Nanobody mutations at the interface with DNA polymerase III subunit beta

The target was DNA polymerase III subunit beta from Pseudomonadota, possibly a single domain of it.

Target sequence: MDKQDIINFLSEHKALLQARFGVQKIGLFGSYVREQQTPQSDIDIVVELVSDNTFQSFFELKEYLEAAFQAPVDLGVESSLKPVVAEQIKTEVVYA

Starting nanobody, numbered sequentially along the chain: QVQLVESGGGLVQAGGSLRLSCAASGFTISTLDVHWYRQAPGKEREWVAAIIGSGGSTHYADSVKGRFTISRDNAKNTVYLQMNSLKPEDTAVYYCNVDLISRASGYAKYWGQGTQVTVSA

Here is the predicted structure of the unmutated complex.
Amino acid sequence: MDKQDIINFLSEHKALLQARFGVQKIGLFGSYVREQQTPQSDIDIVVELVSDNTFQSFFELKEYLEAAFQAPVDLGVESSLKPVVAEQIKTEVVYA
Amino acid sequence: QVQLVESGGGLVQAGGSLRLSCAASGFTISTLDVHWYRQAPGKEREWVAAIIGSGGSTHYADSVKGRFTISRDNAKNTVYLQMNSLKPEDTAVYYCNVDLISRASGYAKYWGQGTQVTVSA
Repeated sequence: MDKQDIINFLSEHKALLQARFGVQKIGLFGSYVREQQTPQSDIDIVVELVSDNTFQSFFELKEYLEAAFQAPVDLGVESSLKPVVAEQIKTEVVYA
Repeated sequence: QVQLVESGGGLVQAGGSLRLSCAASGFTISTLDVHWYRQAPGKEREWVAAIIGSGGSTHYADSVKGRFTISRDNAKNTVYLQMNSLKPEDTAVYYCNVDLISRASGYAKYWGQGTQVTVSA
């Protein structure tokens, strides 16, 4: 499982992710996007969500992705990131 | 030898109903995410519905919500799409799909050959 596998999976499932969790935007960053991952690496993902209960949708999405990938997912809401972190992610993020 | 076979398509009048079947062989679908997609002539394939994992939660595109119902019979290794209140815009080839992703194998997609649904005015 590499960068392109994850991007293709997210892209192909975008309609489901929107319908189930309210995903408006989803991107990959971190070691997977840099192709420097190890077998122990987390999958670093940023999202924007629009749902009636954003907190519940966030945790359900995290659990879904971890079950699908069979790997830890570090999930973040892009608009809630500190400005320095948000700018760092922008330099490498790949949106599905 | 992994195979998905769709059946149950046909010609139906608007307002009518059809039930599609997706029979799996060579693997067990009871713990997998199973999706229905459709593709009308000259259009991109669009997602329709999904039944998720062993828990079996169901999700639908807005265009079919309230009219279509996805279900699963684990004993028959088969997923169904019950389509009610059919409209001419539901006319398409319907495909079932199982996608797998893992650290070892990467991303693998399995599709059936499709079944034609035609809804006349």

All structures and effects described here came from computation, not from experiment.

1. We began with p.His59Gln in CDR2, where the histidine lay against target Leu16 and Arg20 and hydrogen-bonded to the latter. Predicted binding was impaired. The mutant could not be placed reliably, so loss of that bond was only a possible explanation, and the starting design remained the current lead.

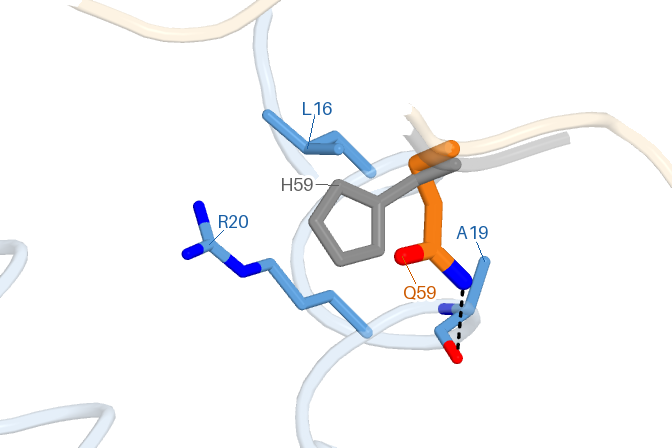
The p.His59Gln site, with the old side chain in gray, the new one in orange and target Leu16, Ala19 and Arg20 in blue. Each close-up shows one of several predicted models, with close polar atoms joined by dashes; the discussion ignores those that don't recur across predictions.

2. Next came p.Asp99Leu + p.Ile101Gly + p.Arg103Glu + p.Lys109Tyr in CDR3. Asp99 had touched target His13, and Ile101 target Met1, Asp5, Phe9 and Phe69. Arg103 had hydrogen-bonded to target Tyr32 and the backbone of Met1, Pro39 and Ser41, while Lys109 formed a salt bridge with target Glu12. Our calculations indicated that the set disfavored complex formation. No dependable structure emerged, but hydrophobic packing and charge pairing probably both suffered.

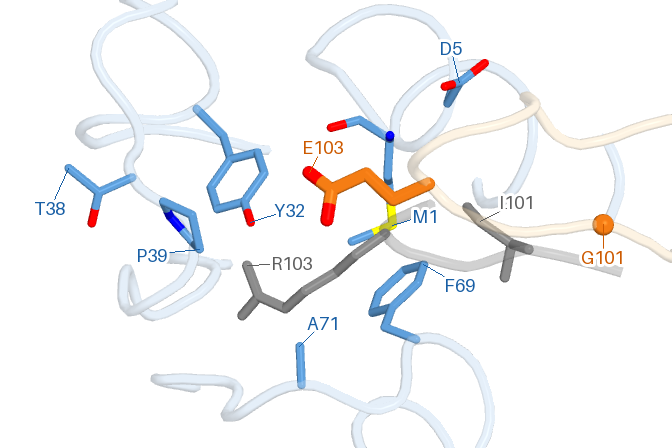
p.Arg103Glu + p.Ile101Gly, overlaid on the earlier pose near target Met1, Tyr32 and Phe69.

3. With p.His35Met + p.Gly106Thr, we changed a CDR1 histidine resting on target Leu16 and a CDR3 glycine grazing target Met1 and Asp5. This pair was predicted to disfavor binding. The binding geometry was uncertain, and neither mutation could be blamed individually.

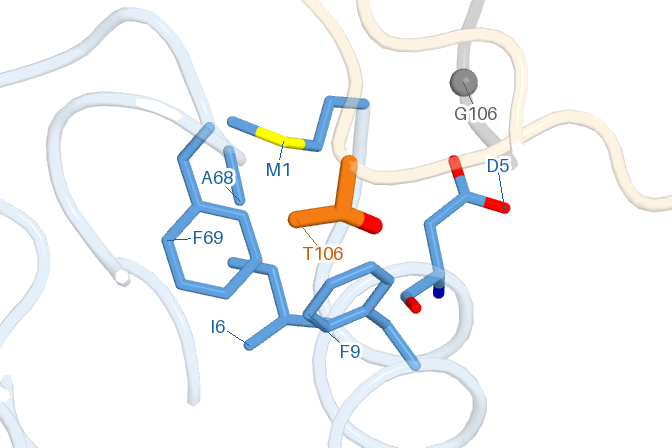
p.Gly106Thr, overlaid on the earlier pose near target Met1 and Asp5.

4. The next mutant was p.Ser57Asn + p.His59Gln + p.Ala108Arg + p.Lys109Arg. Ser57 had only brushed target Arg20, His59 had engaged target Leu16 and Arg20, Ala108 had no stable partner, and Lys109 had paired with target Glu12. With these mutations, the current lead was far outperformed in predicted binding, and all four were carried forward. Arg109 kept the salt bridge and added packing against Glu12, plausibly through its broad guanidinium group. Gln59 retained the packing without the hydrogen bond, while Asn57 and Arg108 gained no contacts. No single mutation could be credited.

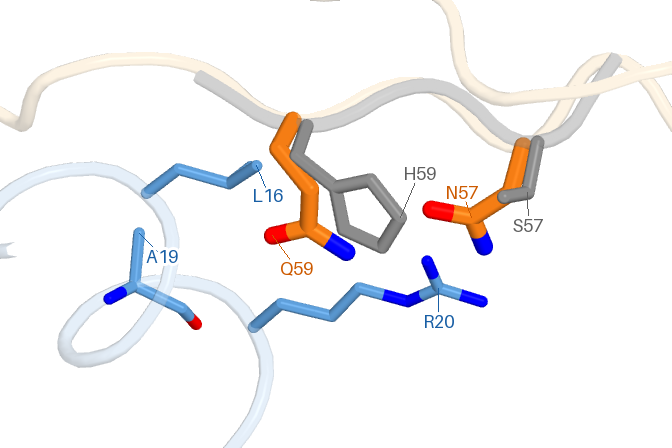
p.His59Gln + p.Ser57Asn beside target Leu16, Ala19 and Arg20.

5. In p.His35Met + p.Arg103Phe + p.Gly106Ile + p.Arg109Lys, the main contacts at stake were Arg103's hydrogen bonds and Arg109's hold on target Glu12. Modelled binding was severely impaired. No clear arrangement was found, though phenylalanine could not have supplied arginine's side-chain bonds, and isoleucine may have crowded target Met1 and Asp5.

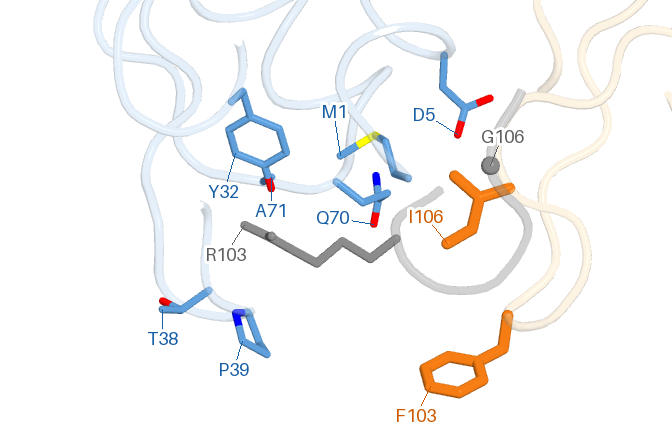
p.Arg103Phe + p.Gly106Ile, superimposed on the earlier pose with target Met1, Asp5 and Tyr32.

6. We then tried p.Ile52Tyr + p.Arg103Leu. Ile52 in CDR2 had nestled against target Leu16, Arg20 and Tyr64, and Arg103 had bonded to target Tyr32 and nearby backbone. The calculations indicated that the pair strongly disfavored complex formation. Without a trustworthy structure, we could only suspect that tyrosine was too bulky or that leucine left polar groups unpartnered.

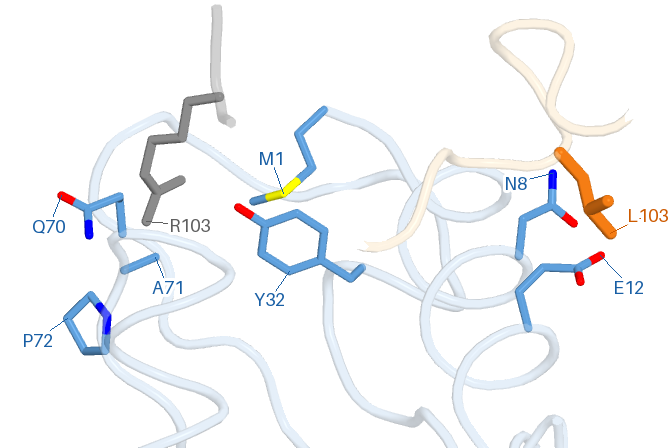
p.Arg103Leu, overlaid on the earlier pose near target Met1, Tyr32 and Ala71.

7. The mutations p.Gln59His + p.Ser102Arg replaced a glutamine lying on target Leu16 and Arg20 and a CDR3 serine skimming target Met1 and Phe69. Together they were predicted to disfavor binding. Yet His59 regained its bond to target Arg20, Arg102 hydrogen-bonded to target Gln70 and the Ala68 backbone, and Asp99 gained a bond to target His13. These added contacts did not explain the result.

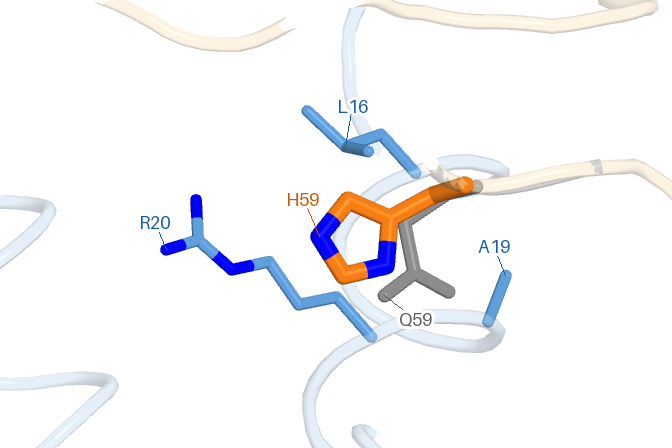
p.Gln59His beside target Leu16, Ala19 and Arg20.

8. The single mutation p.Asp99Asn removed the charge from a CDR3 residue touching target His13. The current lead was outperformed in the calculations, and Asn99 was kept. It hydrogen-bonded to His13 while still packing there, perhaps because an amide can both donate and accept. Binder Tyr107 also traded its backbone bond to target Asp5 for a hydrogen bond to target Glu12.

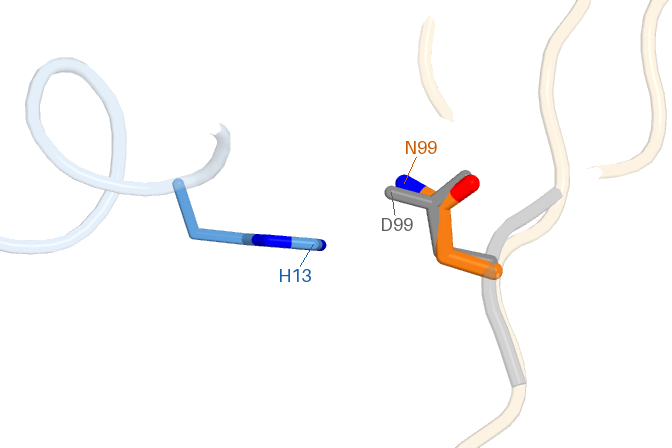
p.Asp99Asn beside target His13.

9. Then came p.Gln59Trp + p.Ile101Phe + p.Arg103Val + p.Arg109Ser, at residues whose target partners included Leu16, Phe9, Tyr32 and Glu12, respectively. Predicted binding was greatly impaired. The new contacts were uncertain, but serine could not form the salt bridge, and the two aromatic rings may have been hard to accommodate.

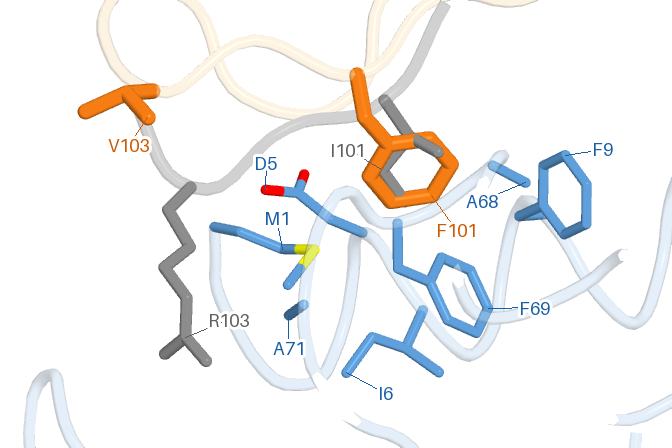
p.Ile101Phe + p.Arg103Val near target Met1, Phe9 and Phe69.

10. In p.Ile52Asn + p.Ser102Gly, the isoleucine had packed against target Leu16, Arg20 and Tyr64, whereas the serine made only glancing contacts. Our calculations indicated that this mutant strongly disfavored complex formation. Asn52 scarcely reached Arg20 and lost the other two partners, while Gly102 stayed peripheral. Lost hydrophobic packing was the likelier cause, although glycine may also have loosened CDR3.

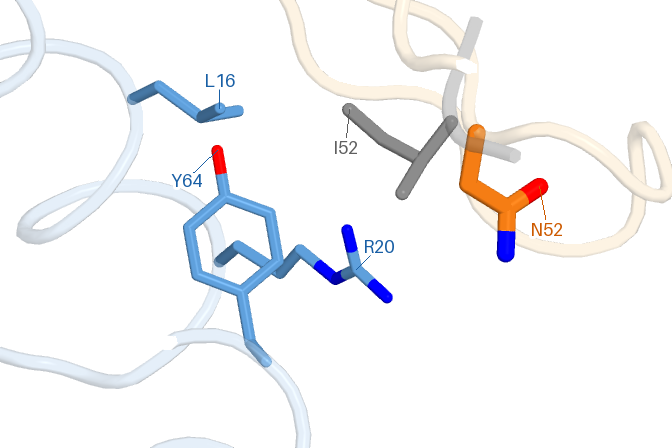
p.Ile52Asn beside target Leu16, Arg20 and Tyr64.

11. The mutation p.Ser105Glu altered a CDR3 residue with no lasting target contact. It had a roughly neutral influence on predicted binding and was not retained. Glutamate found no partner either, which probably explained why its charge mattered so little.

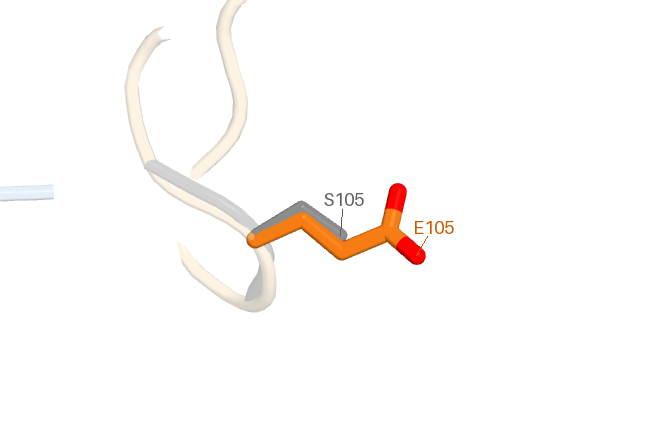
p.Ser105Glu, with no target residue close enough to be drawn.

12. We moved to p.Ile101Asn + p.Arg103Phe + p.Gly106Trp + p.Tyr107Ala. The first three positions had all bordered target Met1, and Tyr107 had lain along a target helix at Asp5, Asn8, Phe9 and Glu12. The current lead remained by far the better predicted binder. The mutant had no well-defined placement, plausibly in part because both side chains covering target Phe9 were gone.

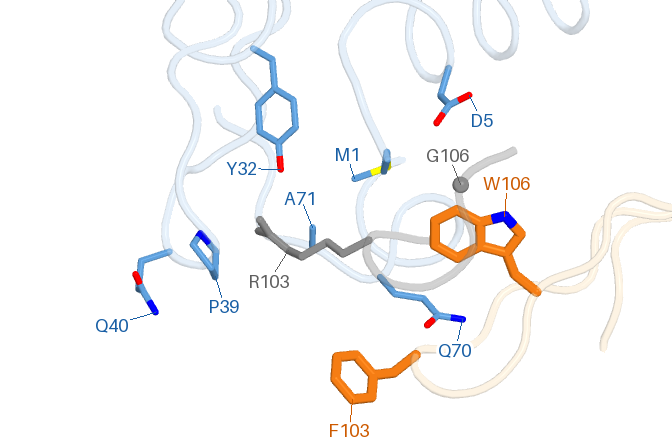
p.Arg103Phe + p.Gly106Trp, superimposed on the earlier pose with target Met1, Asp5 and Tyr32.

13. The set p.Asn99Asp + p.Ile101Thr + p.Ser102Ile + p.Arg109Gly changed the partners of target His13, Phe9 and Glu12, along with the lightly engaged Ser102. Computed binding was sharply impaired. No reliable complex was obtained, but losing the salt bridge, shrinking Ile101 and undoing the favorable Asn99 could all have contributed.

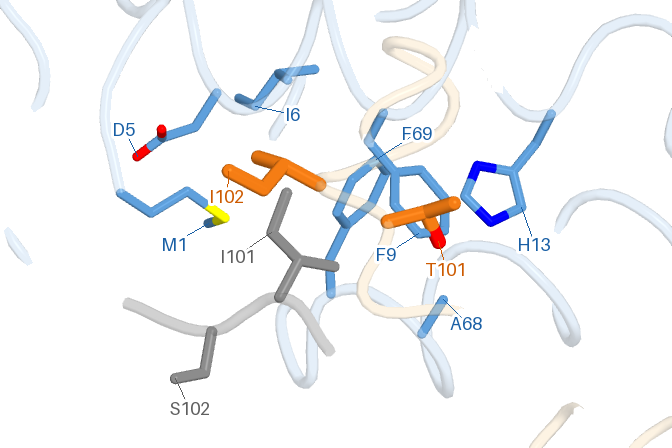
p.Ile101Thr + p.Ser102Ile, overlaid on the earlier pose near target Met1, Phe9 and Phe69.

14. In p.Asn57Ser + p.Arg103Tyr, the asparagine had merely grazed target Arg20, while the arginine had hydrogen-bonded to target Tyr32 and the backbone of Met1, Pro39 and Ser41. Our calculations indicated that the pair favored complex formation, and this mutant became the current lead. Tyr103 kept only the backbone bond to Met1 but now rested on target Thr38 and Pro39. Ser57 hydrogen-bonded to target Arg20, and Gln59 gained packing against target Ala19 and a bond to its backbone. Aromatic rings often sit well on proline, but the gain could have come from either site.

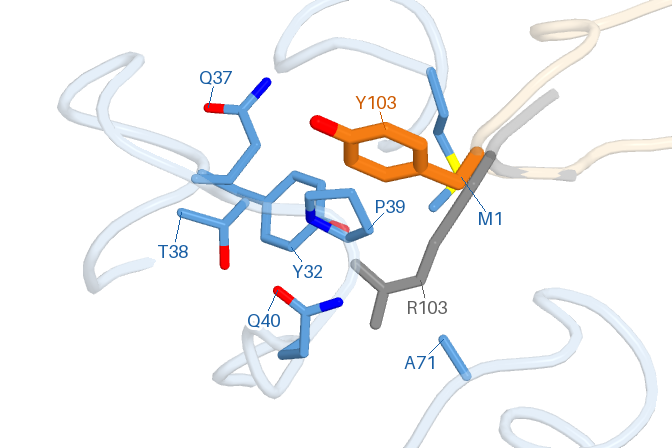
p.Arg103Tyr beside target Met1, Tyr32, Thr38 and Pro39.

15. Next was p.Ser57Ile + p.Tyr103Phe + p.Gly106Leu + p.Arg109Lys, at positions facing target Arg20, Pro39, Asp5 and Glu12, respectively. These mutations were predicted to disfavor binding heavily. The structure was uncertain, though Ile57 lacked serine's hydroxyl and Leu106 may have strained the loop. Phe103 had only ever appeared alongside a replacement of Gly106, so its own effect was unknown.

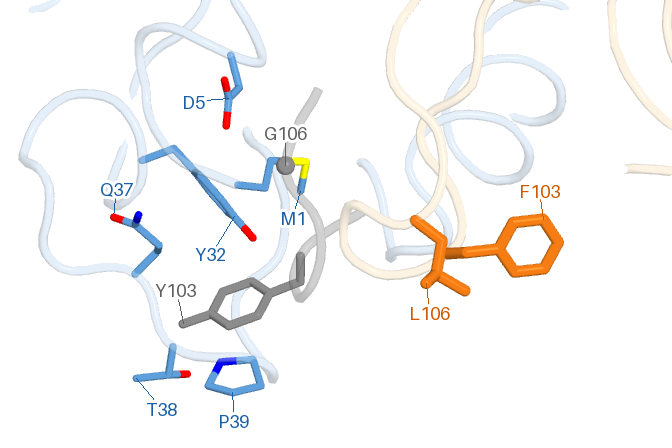
p.Tyr103Phe + p.Gly106Leu, superimposed on the earlier pose with target Asp5, Thr38 and Pro39.

16. With p.Ser57Gly + p.Arg109Phe, we changed the hydrogen-bond partner of target Arg20 and the salt-bridge partner of target Glu12. The current lead stayed well ahead in predicted binding. The mutant could not be positioned with confidence, but neither new residue could make those side-chain interactions, which was a likely reason.

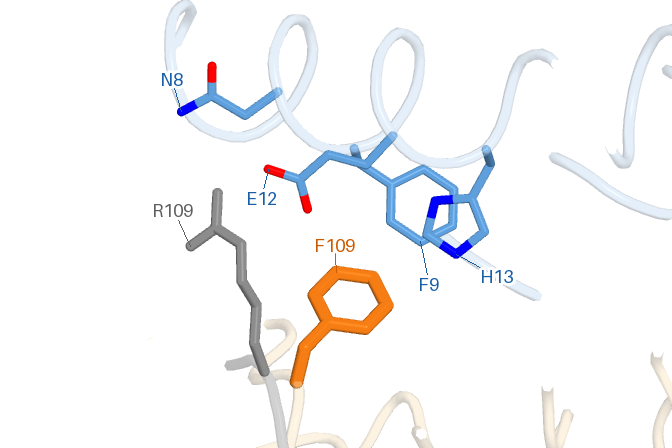
p.Arg109Phe, overlaid on the earlier pose near target Glu12 and His13.

17. The pair p.Ile101Glu + p.Tyr103Met replaced the isoleucine among target Met1, Asp5, Phe9 and Phe69 and the ring on target Thr38 and Pro39. Modelled binding was badly impaired. No convincing geometry emerged, though a carboxylate would probably have been unwelcome beside two phenylalanines and an aspartate.

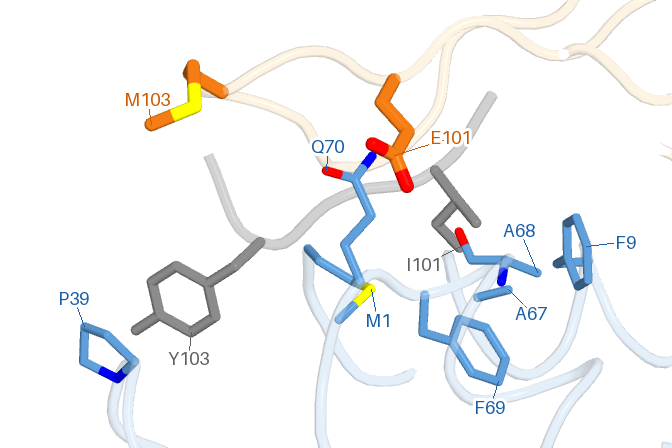
p.Ile101Glu + p.Tyr103Met, superimposed on the earlier pose with target Phe9, Pro39 and Phe69.

The best design overall was mutant 14, which differed from the start by p.His59Gln + p.Asp99Asn + p.Arg103Tyr + p.Ala108Arg + p.Lys109Arg. It had a confidently modelled interface and was predicted to bind far better than the starting nanobody.

Final sequence: QVQLVESGGGLVQAGGSLRLSCAASGFTISTLDVHWYRQAPGKEREWVAAIIGSGGSTQYADSVKGRFTISRDNAKNTVYLQMNSLKPEDTAVYYCNVNLISYASGYRRYWGQGTQVTVSA

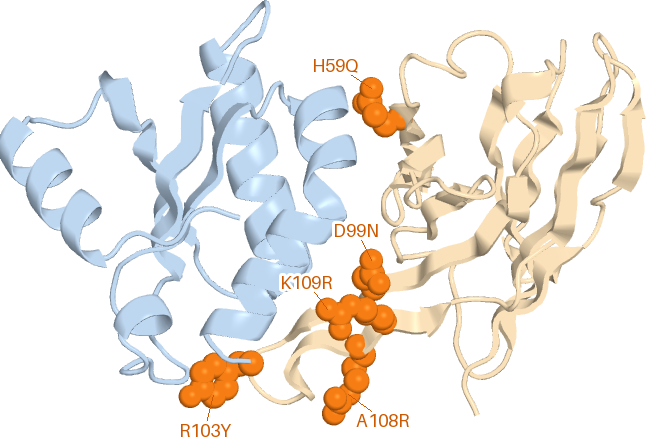
The whole final complex, with the target in pale blue, the binder in pale orange and side chains differing from the start as orange spheres.

What did this target want from a binder? The predictions favored hydrophobic cover for its helices: aliphatic Ile52 on target Leu16 and Tyr64, Ile101 on target Phe9 and Phe69, and aromatic Tyr107 along target Asp5 to Glu12. Binder Trp47 added packing, and binder Asp33 and Tyr37 added hydrogen bonds, though these three were never varied.

Around that core, the predictions favored a neutral amide at binder position 99 facing target His13, the only gain traced to a single mutation. In combinations, they favored Arg109 against target Glu12, Tyr103 on the target loop at Thr38 and Pro39, and polar Ser57 and Gln59 near target Ala19 and Arg20. They disfavored mutants that replaced either isoleucine, enlarged Gly106 or removed the positive charge at 109, although each such change came with others. Extra hydrogen bonds alone did not guarantee better predicted binding.